The target was the biofilm growth-associated repressor.

Target sequence: MVTETPLEKPLDIGEIPLPAMEKRATEVAILLKTLAHPARLMLACTLAQGEFSVGELEAKLDIRQPTLSQQLGVLREAGIVDTRREAKQIFYRLAEDKAARLIEALYAIFCAPEENL

Starting binder: PLTAEDYYSIFNYYLVYGMDDPELREIALEAFRQLVEEGNEELIEATVELFEFDDPDLGEEFRKELAQ

Every structure and every effect on binding described here is a computed prediction, and none was measured.

## Mutant 1: positions 15, 19, 49 and 54

With L to M at position 15, M to F at 19, E to R at 49 and D to P at 54, predicted binding suffered badly. The binder's D54 had formed a salt bridge with target R40, and L15 a backbone hydrogen bond to target K33, while M19 and E49 only grazed the target. No reliable pose emerged. Proline removes the charge and can disrupt a helix, making it one suspect among four.

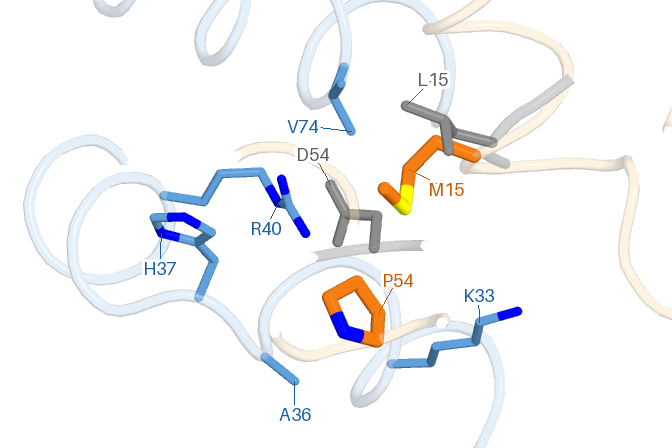
The swaps D54P and L15M near target K33 and R40, with old side chains in gray, new ones in orange and target residues in blue. Throughout, dashed lines are the polar contacts of just the one model drawn; some don't hold up in repeat predictions, and the text doesn't count them.

## Mutant 2: position 9

With S to R at position 9, modelled binding appeared diminished. Neither side chain held a steady contact with the target, so the contacts did not explain the drop.

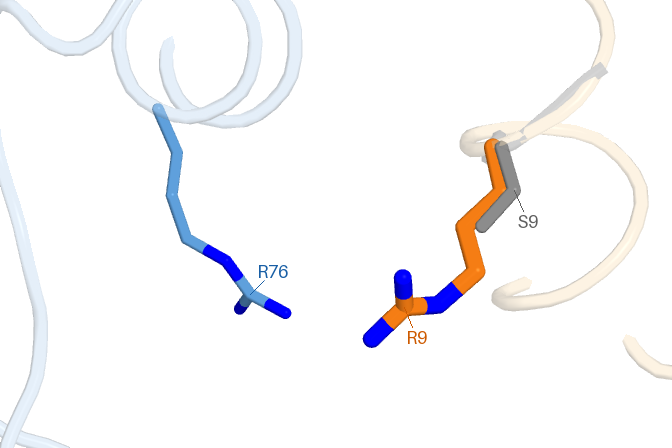
S9R beside target R76.

## Mutant 3: positions 12 and 54

The mutant with N to F at position 12 and D to Q at 54 was predicted to bind far less strongly. The binder's N12 had hydrogen-bonded to the backbone of target G73 and rested against V74 and E77. Phenylalanine cannot make that bond, and glutamine cannot keep the salt bridge to target R40. Either loss might explain why the binder could not be placed confidently.

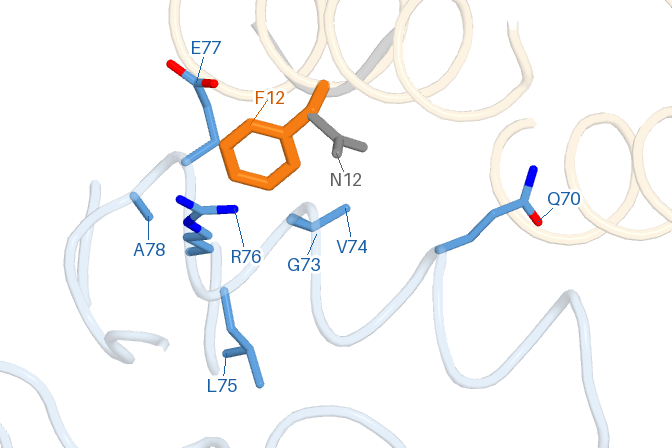
N12F laid onto the earlier design's pose, near target G73, V74 and E77.

## Mutant 4: positions 15, 17, 19 and 53

Swapping L to F at position 15, Y to W at 17, M to I at 19 and F to I at 53 sent predicted affinity sharply down. Two aromatic contacts changed at once: binder Y17 had lain against target I30 and E77, and binder F53 against H37 and P38. With no dependable pose, the cause remained open.

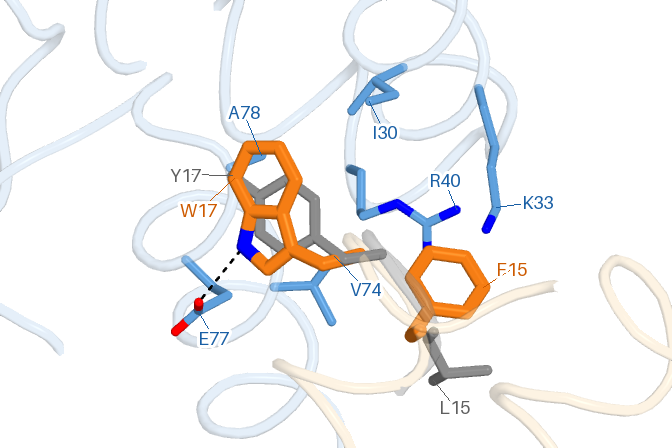
Y17W and L15F near target I30, K33 and E77.

## Mutant 5: positions 8, 42, 43 and 46

The computed effect of Y to W at position 8, E to L at 42, L to E at 43 and A to L at 46 was strongly detrimental. The binder's Y8 had touched target S69 and Q70, and the other three had gathered around target P66. Added bulk or a relocated charge may have spoiled that fit, but the pose was too uncertain to tell.

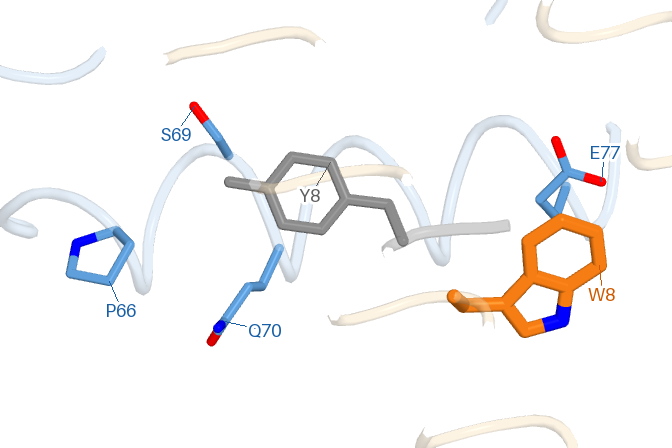
Y8W near target P66, S69 and Q70.

## Mutant 6: positions 8, 49, 50 and 53

After Y to D at position 8, E to Y at 49, L to Q at 50 and F to L at 53, predicted binding suffered heavily. The binder's L50 had packed against target V74. Making it polar while removing the rings at 8 and 53 plausibly took away too much nonpolar surface, though there was no trustworthy pose to check.

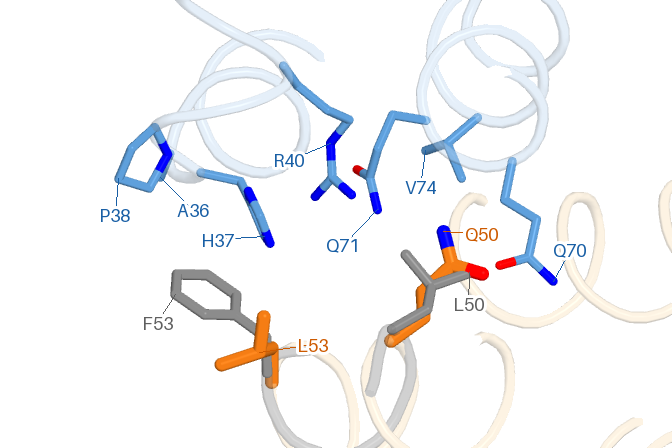
L50Q and F53L near target H37, P38 and V74.

## Mutant 7: positions 42 and 54

In the presence of E to Q at position 42 and D to N at 54, modelled binding appeared greatly diminished. These swaps preserved shape and removed negative charge, yet no convincing pose survived. Binder E42 had merely leaned on target P66, so the D54 salt bridge to target R40 was the likelier loss, although it was never tested alone.

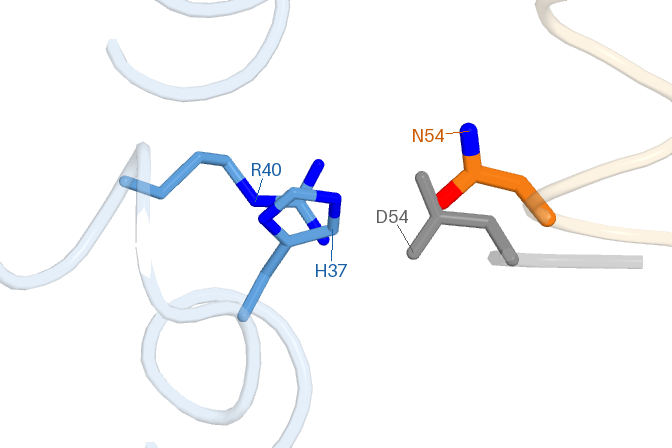
D54N near target H37 and R40.

## Mutant 8: position 46

The mutant with A to S at position 46 was predicted to bind more strongly. Like alanine, serine sat against target P66, but it added hydrogen bonds to T67, both backbone and side chain, and to Q70. A small hydroxyl apparently suited this polar spot, outweighing the lost contact between binder Y8 and target S69. This became the working design.

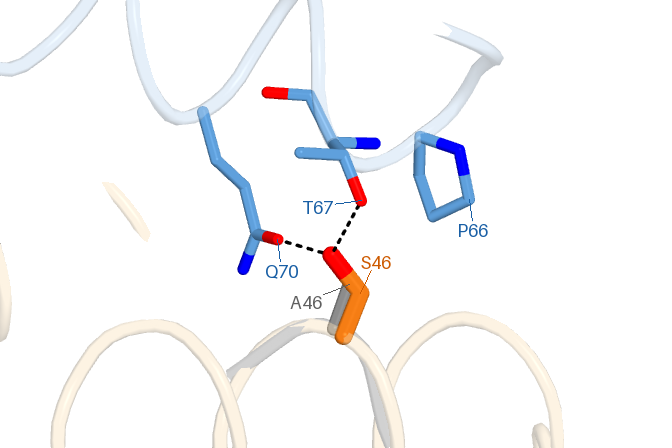
A46S beside target P66, T67 and Q70.

## Mutant 9: position 24

Swapping L to K at position 24 brought predicted affinity down. This residue, in the binder's second helix, had no steady target contact before or after, leaving the result unexplained by the interface.

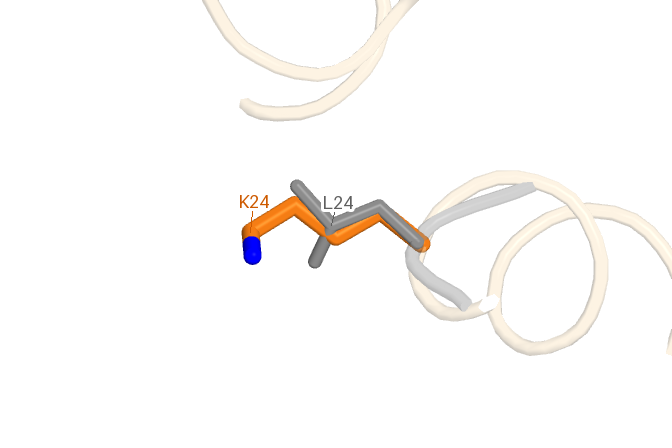
L24K, with no target residue close enough to draw.

## Mutant 10: position 8

The computed effect of Y to I at position 8 was detrimental. Both side chains packed against target Q70, so the contacts offered no clear reason. The working design kept its tyrosine.

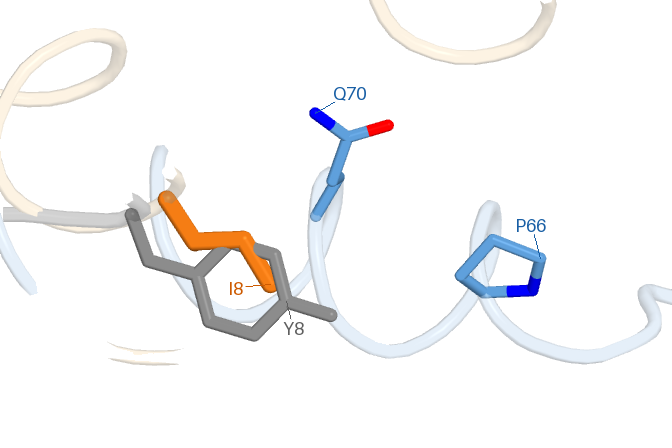
Y8I near target P66 and Q70.

## Mutant 11: positions 13 and 50

With Y to H at position 13 and L to Y at 50, predicted binding suffered severely. Binder Y13 had rested on target E77, while L50 brushed target R40, Q70 and Q71. The larger tyrosine may not have fitted there, but without a credible pose neither swap could be singled out.

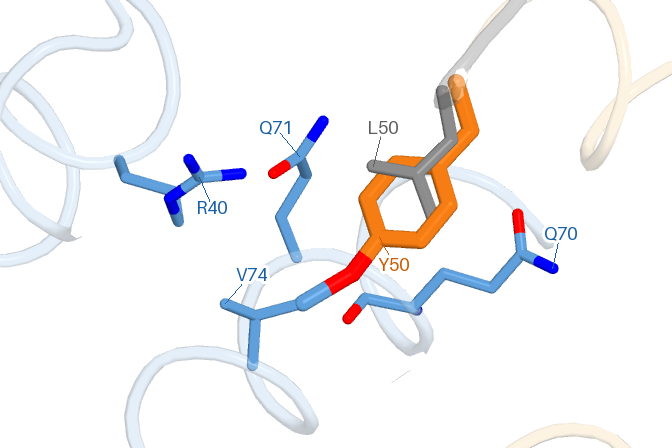
L50Y among target R40, Q70, Q71 and V74.

## Mutant 12: positions 17 and 53

With Y to Q at position 17 and F to I at 53, modelled binding appeared much diminished. The glutamine only skimmed target E77, giving up tyrosine's packing against I30 and its hydrogen bond to the E77 backbone. The isoleucine reached target H37 but not P38. Binder L43 also came off target P66, and S46 lost a hydrogen bond to T67, suggesting a wider loosening.

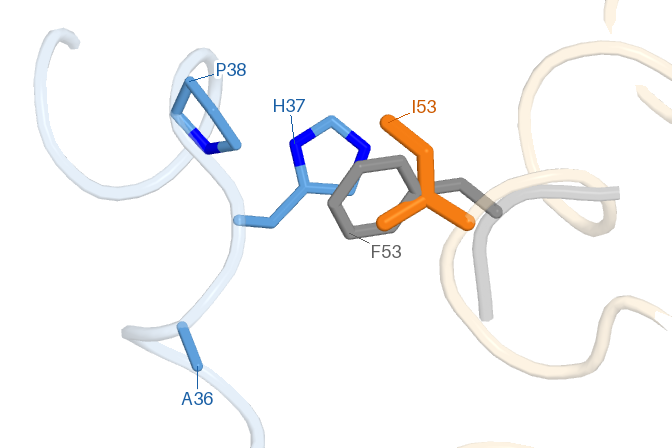
F53I beside target A36, H37 and P38.

## Mutant 13: position 53

The mutant with F to P at position 53 was predicted to bind far less strongly. As in the previous mutant, contact with target H37 stayed while P38 was lost, and binder L43 and S46 gave up the same contacts. The phenyl ring may help seat the whole third helix, though proline could also have distorted it.

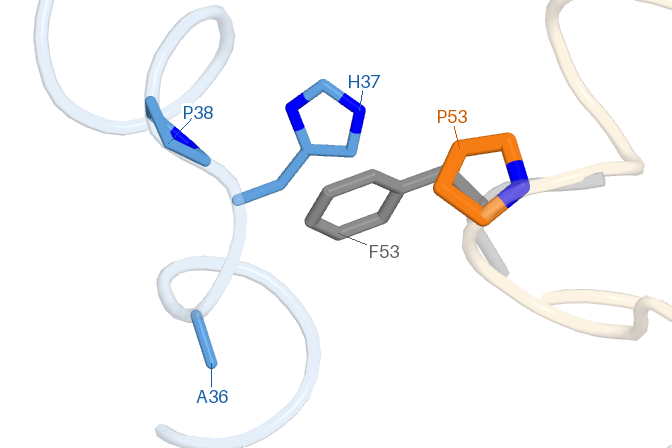
F53P beside target A36, H37 and P38.

## Mutant 14: positions 16 and 53

Swapping V to N at position 16 and F to Y at 53 sent predicted affinity steeply down. Binder V16 had nestled against target E77 and A78, and F53 against H37 and P38. Both swaps added polar groups to nonpolar side chains, a possible reason that no reliable pose was found.

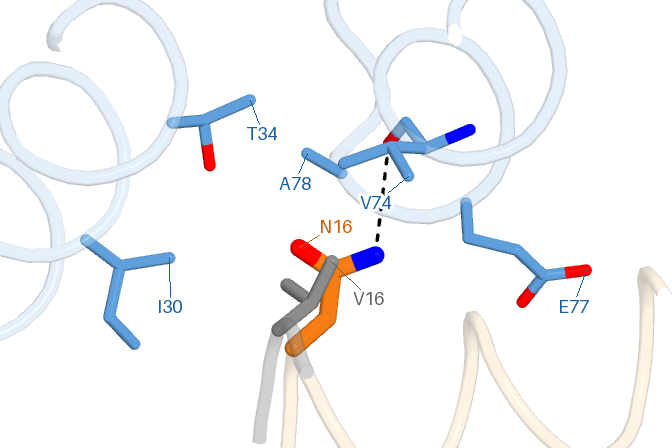
V16N near target V74, E77 and A78.

## Mutant 15: positions 9, 12, 19 and 60

The computed effect of S to R at position 9, N to S at 12, M to Q at 19 and E to A at 60 was favorable. Binder S12 hydrogen-bonded to the backbones of target G73 and V74, where asparagine had bonded only to G73. Positions 9 and 60 made no steady contact, and 19 still just grazed target K33.

Elsewhere, binder Y8 regained target S69 and L50 settled against Q70, while L15 lost its bond to K33 and S46 its packing against P66. The serine at 12 was a plausible contributor, but was not isolated. All four swaps entered the working design, including the arginine that had fared worse alone.

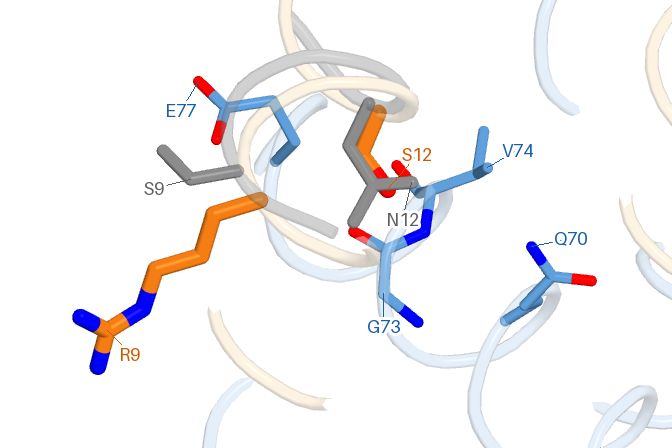
N12S and S9R near target G73, V74 and E77.

## Mutant 16: positions 8 and 43

With Y to I at position 8 and L to F at 43, predicted binding improved. The isoleucine kept the contacts with target S69 and Q70, while the phenylalanine touched P66 and Q70 more lightly than leucine had. Binder L50 came off Q70, but binder E5 gained a salt bridge to target R76, which may explain the gain. Isoleucine alone had hurt an earlier design, so context seemed to matter. Both swaps were carried forward.

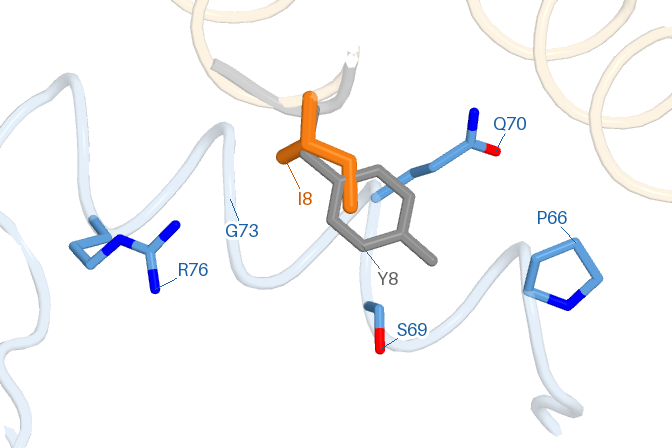
Y8I near target S69, Q70 and R76.

## Mutant 17: positions 13 and 17

In the presence of Y to R at position 13 and Y to I at 17, modelled binding appeared essentially unaffected. The arginine added a salt bridge to target E77, and binder R9 no longer sat close to the like-charged target R76. However, the isoleucine lost tyrosine's hold on E77 and scarcely reached target I30. Gains and losses may have cancelled, and the working design stayed unchanged.

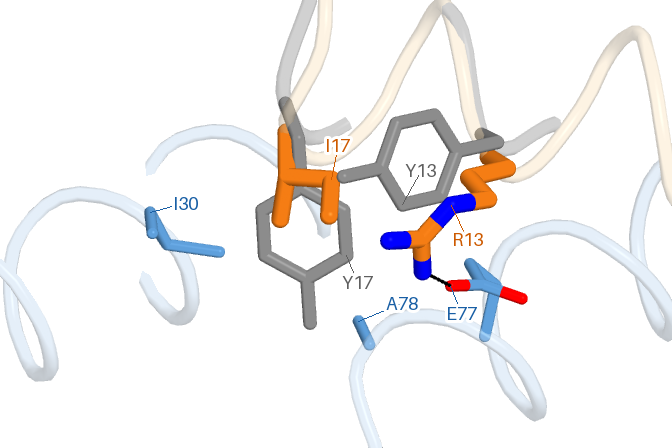
Y17I and Y13R near target I30, E77 and A78.

## Mutant 18: position 12

The mutant with S to D at position 12 was predicted to bind less strongly. Aspartate packed against target G73, V74 and E77 but lost serine's hydrogen bond to the V74 backbone. Unlike serine or asparagine, it normally cannot donate such a bond, and it put a negative charge beside E77. The binder's E5 salt bridge and I8 packing also disappeared.

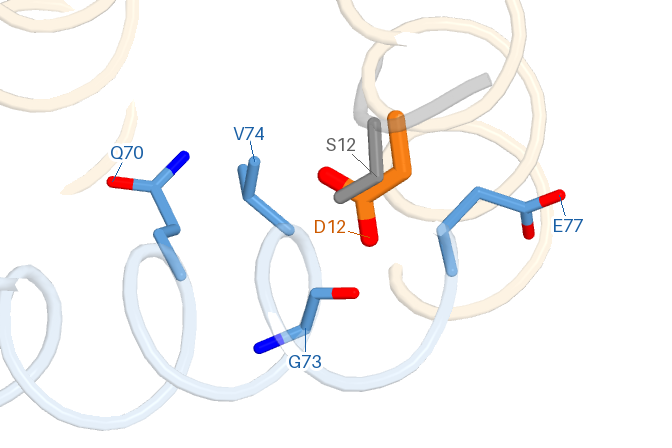
S12D near target G73, V74 and E77.

## What this target wants

Mutant 16 was the best design overall, with a confidently modelled interface and far better predicted binding than the start. It carried Y8I, S9R, N12S, M19Q, L43F, A46S and E60A.

Final binder: PLTAEDYIRIFSYYLVYGQDDPELREIALEAFRQLVEEGNEEFIESTVELFEFDDPDLGAEFRKELAQ

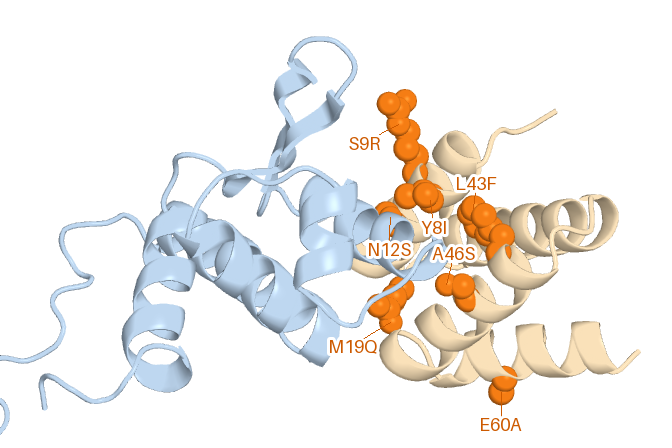
The final complex, with the target in pale blue, the binder in pale orange and side chains that differ from the start as orange spheres.

The predictions favored an interface carried by the binder's first and third helices. On the first, they favored a small, neutral hydrogen-bond donor at 12 facing the target backbone near V74, and an acid at 5 to meet target R76. Binder I8 covered target S69 and Q70, while Y13, V16 and Y17 gathered around target E77, with Y17 also reaching I30.

On the third helix, the clearest gain came from serine at 46, which joined binder T47 in hydrogen-bonding to target Q70. The predictions also favored keeping leucine at 50 against target V74, phenylalanine at 53 across H37 and P38, and aspartate at 54 opposite R40, although the evidence for 50 and 54 came only from combined swaps.

They argued against aspartate at 12, proline at 53 and lysine at 24. More tentatively, they argued against any replacement of F53 or neutralizing D54, since every mutant that did either was predicted to bind far worse.